# Nanobody designs against a gamma-glutamylcyclotransferase family protein

Target, a gamma-glutamylcyclotransferase family protein from Betaproteobacteria: MPNLVFVFGTLKEGFPNFTTNKGVRVGGTFMTVERYPLYLVGERFTPWLVDAAGEGEQVVGQVFEVDEPALAAMDALERITEPDGYRRVTLEVETLGDAQRTTLGVQVYIKPREQLTPTEVRLGPLQEYTLEHAKLYRRRSL

Starting nanobody, numbered sequentially rather than by an antibody scheme: DVQLQESGGGLVQAGGSLRLSCAASGSISSFLAIGWWRQAPGKEREFVARIFRDGSTQLADSVKGRFTISIDSAENTLALQMNRLKPEDTAVYYCFAILRRQYWGQGTQVTVSS

Predicted complex (target, then binder):
Amino acid sequence: MPNLVFVFGTLKEGFPNFTTNKGVRVGGTFMTVERYPLYLVGERFTPWLVDAAGEGEQVVGQVFEVDEPALAAMDALERITEPDGYRRVTLEVETLGDAQRTTLGVQVYIKPREQLTPTEVRLGPLQEYTLEHAKLYRRRSL
Amino acid sequence: DVQLQESGGGLVQAGGSLRLSCAASGSISSFLAIGWWRQAPGKEREFVARIFRDGSTQLADSVKGRFTISIDSAENTLALQMNRLKPEDTAVYYCFAILRRQYWGQGTQVTVSS
């Protein structure tokens, strides 16, 4: 069965890692129902959604339907089995700019709060990761 | 919960046409999207086509120019017109809808013989 995945950073359509995202886009734009901190972190300016609900902003992003192979590729990119990687969790998003607001349960790649060293925050909290932000992004070497 | 029921599957020779229908228990106009996925034997489900609430459509590259997706608002049904069918179109076709989660029909078999 395909999964619904919310992407807020480099996996978005038009962004640096979109070629890894083999999902089928659910049209429109979405934002998180809860607030979360979205930062650019470290020397690679990596966009982190931090697992601190109630802090930051409602974060804007995109939703994709991904089958099992597509999900595995995204999991590998986000390194979910590594100690310093993201974790894939469930949260709610809602339609943005639609007269009929619809809430949708989705999976998202989030960073545990404990991984964040405050001095590594370069920018944020952000409501939206933009193409201007993406110009700063560097891929992990290796 | 949304209930979806497919119909219109069957056996057809290559080059032929079929029209699939999907009846929904809820108003199709309220869904974020409604469409079709298919699954060939031994393969993962693959996206075929869908209509979004704003009326825009998306089709997989493998079916563009051959398949047309539409909604009959009066009948509250989704249709997939499949033309110029090929043996590789053989699959179980699943109606799906997105509202608060994904909902799936039970599937209808399409078999395209050479």
């Amino acid at each position: 069965m395909p999964n619904l995945v919310f992407v807020f950073g480099t996996l978005k359509e038009g962004f640096p890692n979109f070629t890894t995202n083999k999902g089928v886009r659910v049209g429109g734009t979405f934002m998180t129902v809860e607030r979360y901190p979205l930062y650019l972190v470290g020397e690679r300016f990596t966009p982190w959604l931090v697992d601190a609900a109630g802090e930051g902003e409602q974060v804007v992003g995109q939703v994709f339907e991904v089958d099992e192979p597509a999900l595995a590729a995204m999991d590998a990119l986000e390194r979910i089995t590594e100690p310093d990687g993201y974790r894939r969790v469930t949260l709610e998003v809602e339609t943005l700019g639609d007269a009929q607001r619809t809430t949708l349960g989705v999976q998202v790649y989030i960073k545990p709060r404990e991984q964040l060293t405050p001095t590594e925050v370069r920018l944020g909290p952000l409501q939206e990761y933009t193409l201007e932000h993406a110009k700063l992004y560097r891929r992990r070497s290796l | 919960d949304v209930q979806l029921q497919e119909s219109g599957g069957g056996l057809v020779q290559a080059g032929g046409s079929l029209r699939l229908s999907c009846a929904a228990s809820g108003s199709i106009s309220s869904f974020l999207a409604i469409g079709w996925w298919r699954q060939a034997p031994g393969k993962e489900r693959e996206f075929v086509a869908r209509i979004f609430r704003d009326g825009s459509t998306q089709l997989a590259d493998s079916v563009k120019g051959r398949f047309t997706i539409s909604i009959d608002s009066a009948e509250n049904t989704l249709a997939l017109q499949m033309n110029r069918l090929k043996p590789e179109d053989t699959a179980v076709y699943y109606c799906f809808a997105i509202l608060r989660r994904q909902y799936w029909g039970q599937g209808t078999q399409v078999t395209v013989s050479s």

All structures and binding outcomes here are computed, not measured.

## 1. L99→E

With L99→E in CDR3, the design is predicted to bind about as well as its parent, the starting nanobody. Leucine only grazes the target strand at T102, T103 and L104, and glutamate does the same, so there is little hydrophobic packing to lose. Binder L32 trades target T102 for V26. The parent stays.

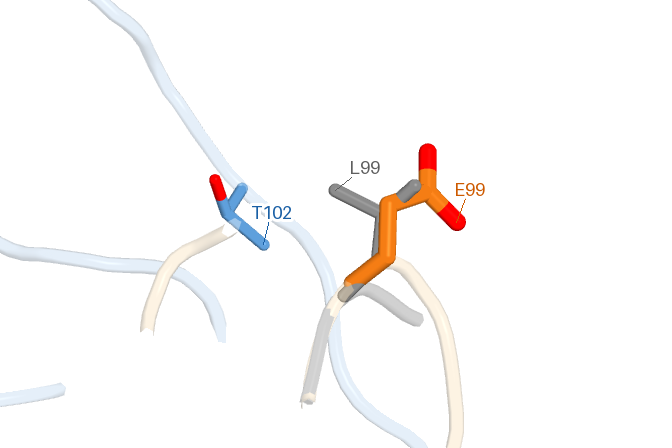
L99→E beside target T102, with the old side chain gray, the new one orange and target residues blue. Throughout, dashed lines are the polar contacts of just the one model drawn; the text goes by what most predictions agree on, which may be fewer bonds.

## 2. S56→T and Q102→E

Pairing S56→T in CDR2 with Q102→E in CDR3 is computed to be strongly unfavorable, and no reliable pose emerges. In the parent, binder S56 has no lasting target contact, while Q102 packs against target L4 and E65 and hydrogen-bonds to E65. A glutamate there could repel E65, though the substitutions are not tested separately.

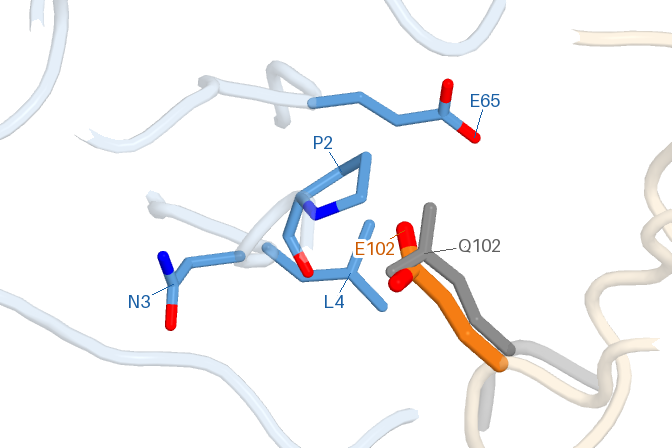
Q102→E with target P2, N3, L4 and E65.

## 3. R101→S and Q102→T

The CDR3 substitutions R101→S and Q102→T are expected to make a much weaker binder. The model cannot place it confidently. Binder R101 only brushes target L104, so the likelier cause is that threonine is too short to cover target L4 and E65 as glutamine does, but either change could contribute.

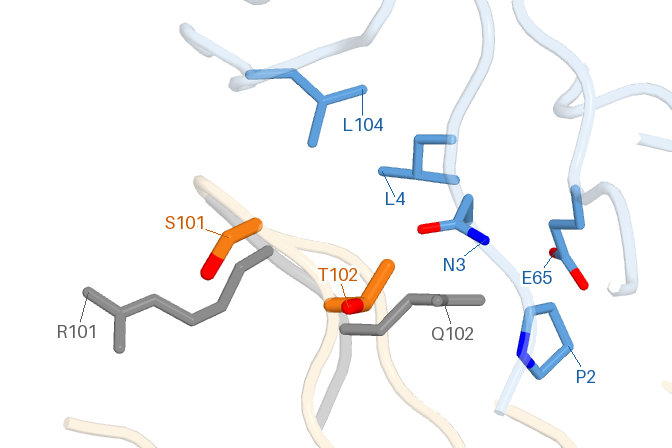
Q102→T and R101→S with target P2, N3, L4, E65 and L104.

## 4. R53→Y and L99→I

This design combines R53→Y in CDR2 with L99→I in CDR3 and is predicted to bind far worse. Its pose is uncertain. Binder R53 forms a salt bridge with target D98, packs along Q100, and hydrogen-bonds to the Q100 backbone and to T102. Neutral tyrosine cannot reproduce that network, which probably matters more than the change at the peripheral position 99.

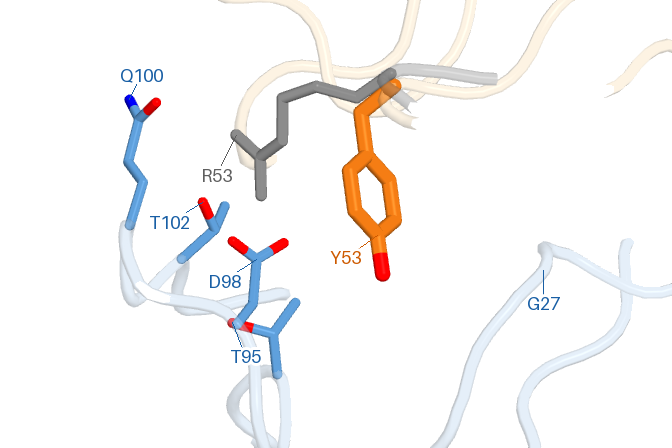
R53→Y, laid onto the parent's pose, with target G27, T95, D98, Q100 and T102.

## 5. R53→L

On its own, R53→L is predicted to bind much more weakly, without a dependable pose. Leucine has neither the charge to pair with target D98 nor side-chain donors for Q100 and T102. This single substitution suggests that arginine's polar tip is an anchor on the target loop.

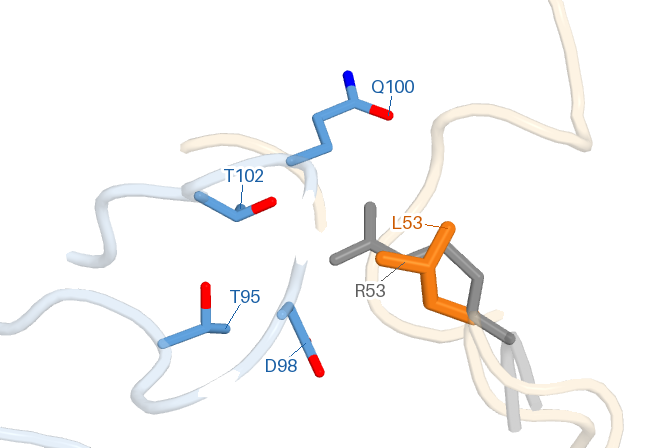
R53→L with target T95, D98, Q100 and T102.

## 6. R50→K and F96→S

Together, R50→K in CDR2 and F96→S in CDR3 are computed to be highly unfavorable. No convincing complex forms. Binder R50 bridges to target E65, packs on V24 and hydrogen-bonds to the backbone of V24 and R25, while binder F96 lies against E65. Lysine keeps the charge without arginine's broad fan of donors, and serine gives up the aromatic surface, so either loss could be responsible.

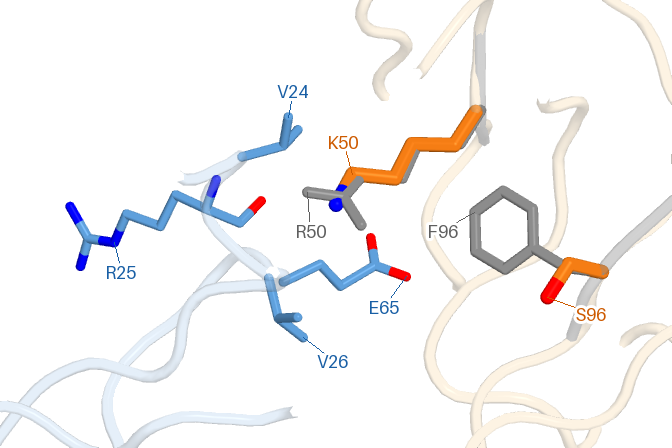
R50→K and F96→S, laid onto the parent's pose, with target V24, R25, V26 and E65.

## 7. L99→D

The design with L99→D is predicted to bind better and becomes the parent. Aspartate, like leucine, only skims target T102, T103 and L104, and binder L32 loses its packing on T102. These contacts do not explain the gain. Nor does charge alone, since glutamate makes no clear difference; an effect on CDR3 shape is one possibility.

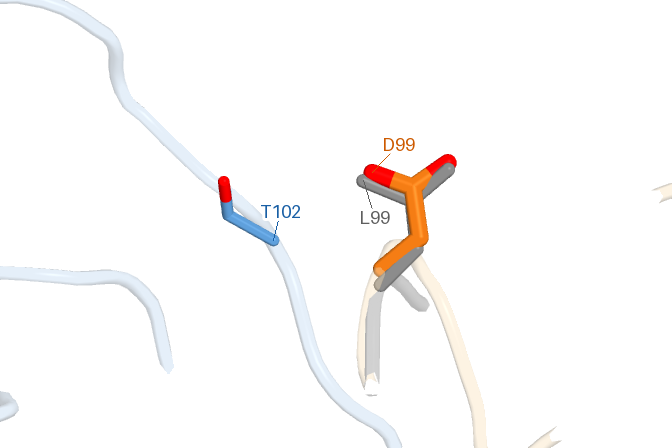
L99→D beside target T102.

## 8. R50→M

R50→M is expected to give a far weaker binder than the D99 parent. The pose is unresolved. In this parent, binder R50 packs on target V26, hydrogen-bonds to the R25 backbone and pairs with E65. Methionine is long enough to offer packing but cannot replace the polar interactions, which appear to be what this site needs.

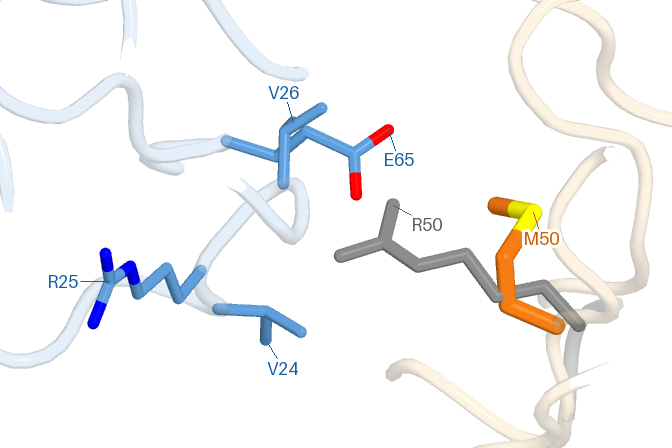
R50→M, laid onto the parent's pose, with target V24, R25, V26 and E65.

## 9. Q58→E

After Q58→E in CDR2, the nanobody is predicted to bind far more weakly and has no well-defined placement. Binder Q58 makes only glancing contact with target V24 and R25, too little to account for the drop. Glutamate keeps the shape but replaces an amide donor with a negative charge, and nearby target R25 apparently does not compensate.

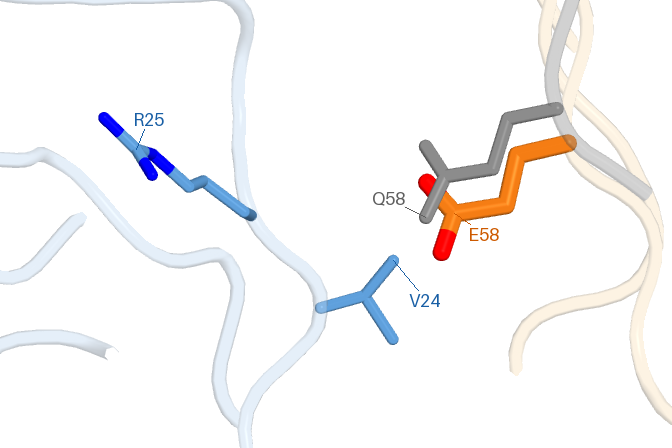
Q58→E with target V24 and R25.

## 10. Q58→D

Q58→D is computed to be very unfavorable, with no trustworthy pose. Shortening the acid does not help it sit beside target V24 and R25. Both acids lack glutamine's side-chain donor, a possible shared cause that the parent's faint contacts cannot confirm.

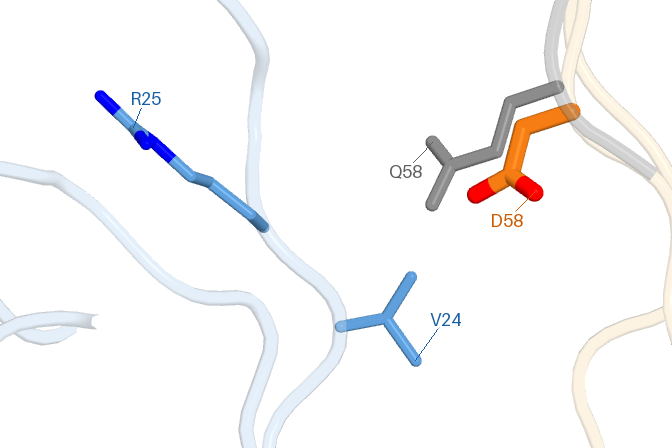
Q58→D with target V24 and R25.

## 11. Q58→F

The Q58→F design is predicted to bind much worse, and its position on the target is unclear. Phenylalanine is uncharged and could in principle pack on target V24, so negative charge cannot explain all the losses here. Glutamine's neutral, polar amide seems to suit this edge of the interface.

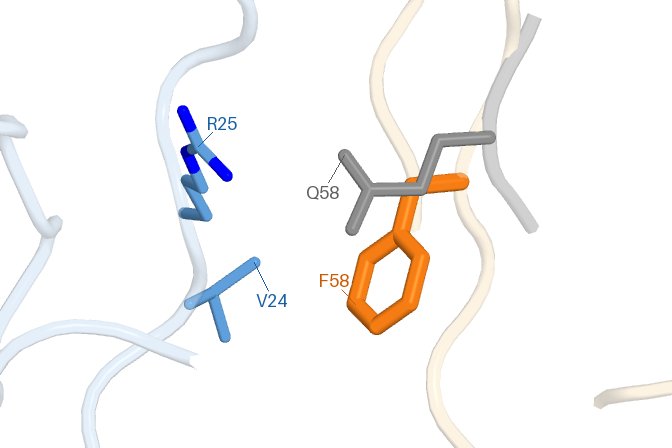
Q58→F with target V24 and R25.

## 12. D99→G

With D99→G, the design is expected to be a much weaker binder. It finds no reliable pose. Binder D99 has so little contact with target T102, T103 and L104 that lost packing is an unlikely cause. Glycine may instead make CDR3 too flexible, whereas leucine, glutamate and aspartate all restrain the backbone more.

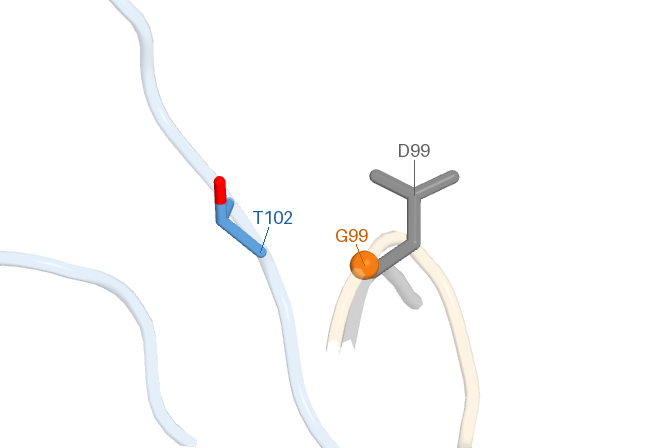
D99→G beside target T102.

## 13. R50→Q

The substitution R50→Q is computed to be strongly unfavorable, leaving the pose undetermined. Glutamine can donate hydrogen bonds, but it is shorter than arginine and uncharged. It presumably cannot both reach the target R25 backbone and satisfy E65.

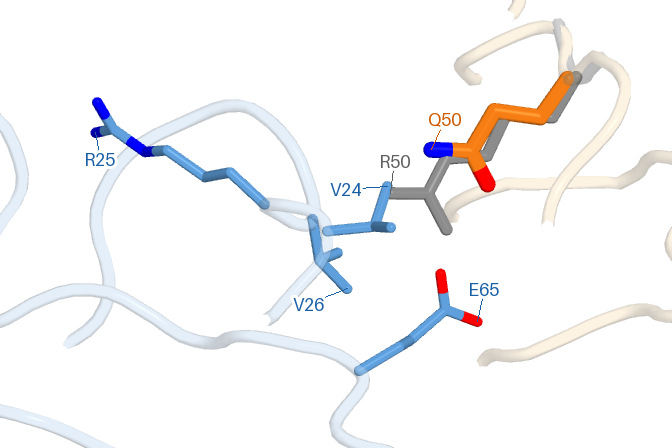
R50→Q, laid onto the parent's pose, with target V24, R25, V26 and E65.

## 14. S30→D and I98→R

Combining S30→D in CDR1 with I98→R in CDR3 gives a design predicted to bind far worse. No confident complex results. Binder S30 merely brushes target Q100, but I98 packs among target V26, E65 and L104. Arginine may fit poorly in that largely hydrophobic spot despite the nearby acid, although the new aspartate could also be at fault.

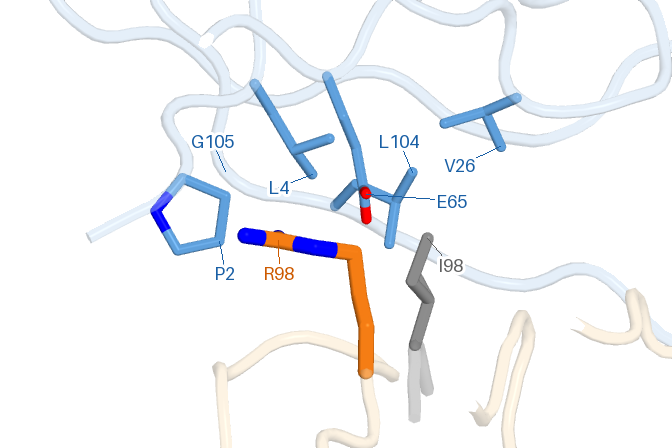
I98→R with target P2, L4, V26, E65, L104 and G105.

## 15. F52→Y and R101→Q

With F52→Y in CDR2 and R101→Q in CDR3, the design is predicted to bind much more tightly. It becomes the parent, keeping D99. Tyrosine preserves phenylalanine's packing on target V26 and G27 and adds a hydrogen bond to the G27 backbone, plausibly through its hydroxyl. Binder Q101 gives up arginine's light touch on target L104.

Elsewhere, binder Q58 gains a hydrogen bond to the target R25 backbone, and binder R100 gains a salt bridge with target E92. Packing is lost between binder E44 and target P69, and between binder I98 and target L104. The new polar contacts could explain the gain, but neither substitution can be credited alone.

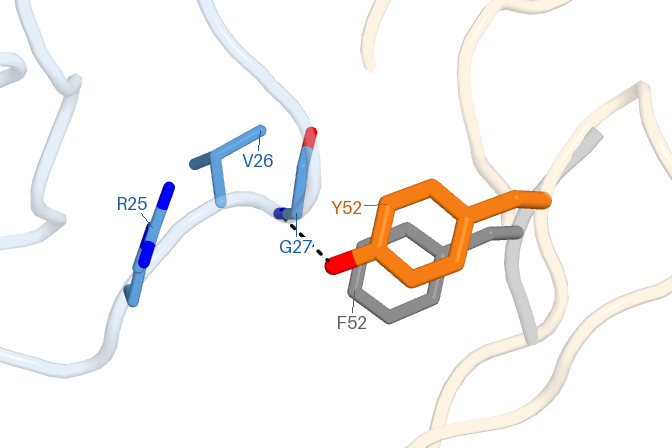
F52→Y with target R25, V26 and G27.

## 16. I98→V and Q102→I

The CDR3 pair I98→V and Q102→I is expected to yield a far weaker binder, with no settled pose. In the current parent, binder I98 packs on target V26 and binder Q102 on target L4. Valine shortens one side chain, perhaps leaving a gap, and isoleucine makes the other nonpolar. This design alone cannot separate the effects.

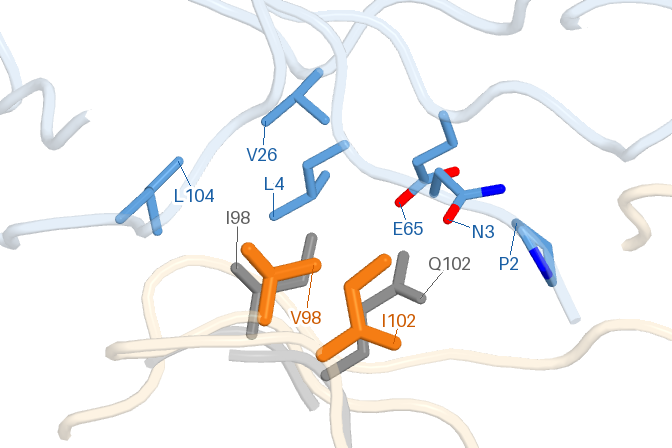
Q102→I and I98→V with target P2, N3, L4, V26, E65 and L104.

## 17. L32→N and R50→L

L32→N in CDR1 together with R50→L is predicted to bind much more weakly. The parent's L32 packs on target F30, T95 and L104, while its R50 holds the target R25 backbone and E65. The new design docks differently: binder N32 contacts target F45 and R122, hydrogen-bonding to the R122 backbone, and binder L50 rests on target L136. Removing both hydrophobic packing and a charged anchor probably costs it the original site.

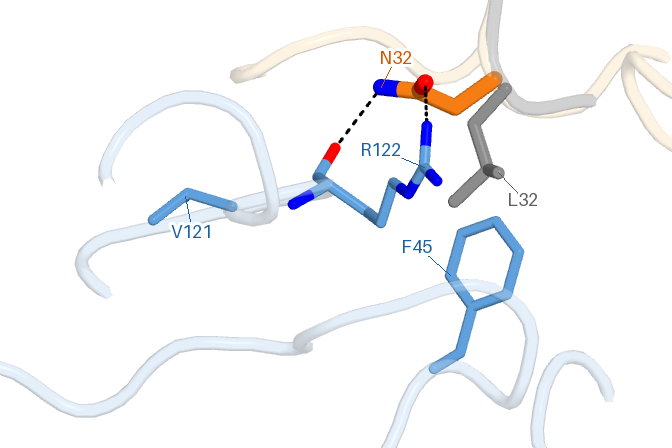
L32→N, with the parent laid onto the new pose, beside target F45, V121 and R122.

## 18. Q102→I

Taken alone, Q102→I is predicted to bind more tightly and is carried forward. The parent's glutamine packs only on target L4, no longer hydrogen-bonding to E65, and isoleucine covers both residues. Binder W37 gains packing on target V24 and a hydrogen bond to E65, and binder E44 returns to target P69. In exchange, binder Y52 loses target V26, and binder Q58 loses its bond to the R25 backbone.

Hydrophobic bulk seems to suit position 102 in this parent. The result also points to I98→V as the damaging substitution in design 16.

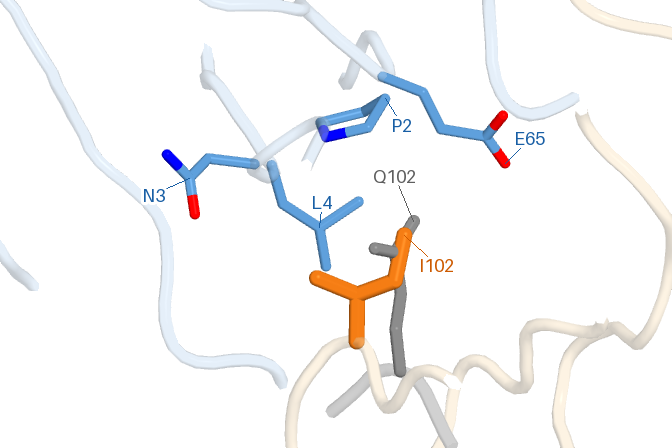
Q102→I with target P2, N3, L4 and E65.

## The final design

Design 18 is the best overall, carrying F52→Y, L99→D, R101→Q and Q102→I. It is predicted to bind far better than the starting nanobody, with a confidently modelled interface.

Final sequence: DVQLQESGGGLVQAGGSLRLSCAASGSISSFLAIGWWRQAPGKEREFVARIYRDGSTQLADSVKGRFTISIDSAENTLALQMNRLKPEDTAVYYCFAIDRQIYWGQGTQVTVSS

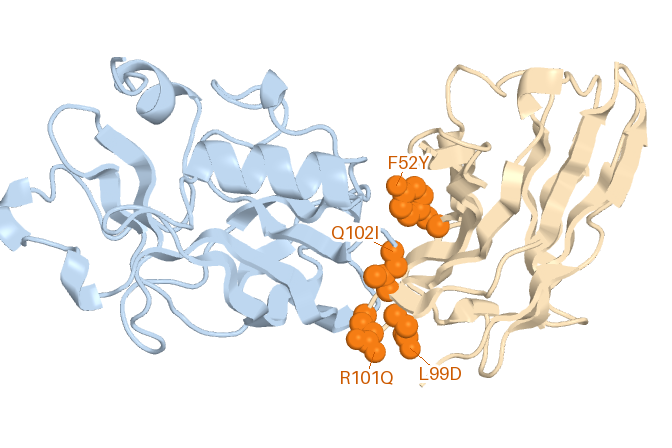
The final complex, with the target pale blue, the binder pale orange and side chains that differ from the start as orange spheres.

## What this target wants

The predictions favor arginines at binder positions 50 and 53. R50 links target E65 to the R25 backbone, and R53 engages target D98, Q100 and T102. Every design that replaces either is predicted to bind far worse. Tyrosine at 52, favored in combination with Q101, adds a bond to the target G27 backbone, while binder R100 pairs with target E92.

Hydrophobic side chains cover the target's strands and adjoining loop: binder L32 on F30, T95 and L104, I98 on L4, V26 and L104, and I102 on L4 and E65. Binder F96 also lies against target E65. The framework contributes untested contacts, with binder W37, F47, Y94 and W104 spread over target M1, P2, V24 and E65, and binder R45 pairing with target D67 and E68.

The predictions favor keeping glutamine at binder position 58 and aspartate at 99, though their contacts do not show why. They argue against acids or phenylalanine at 58 and glycine at 99. On the weaker evidence of paired substitutions, they also disfavor valine or arginine at 98, glutamate or threonine at 102, and small polar residues at 32 and 96.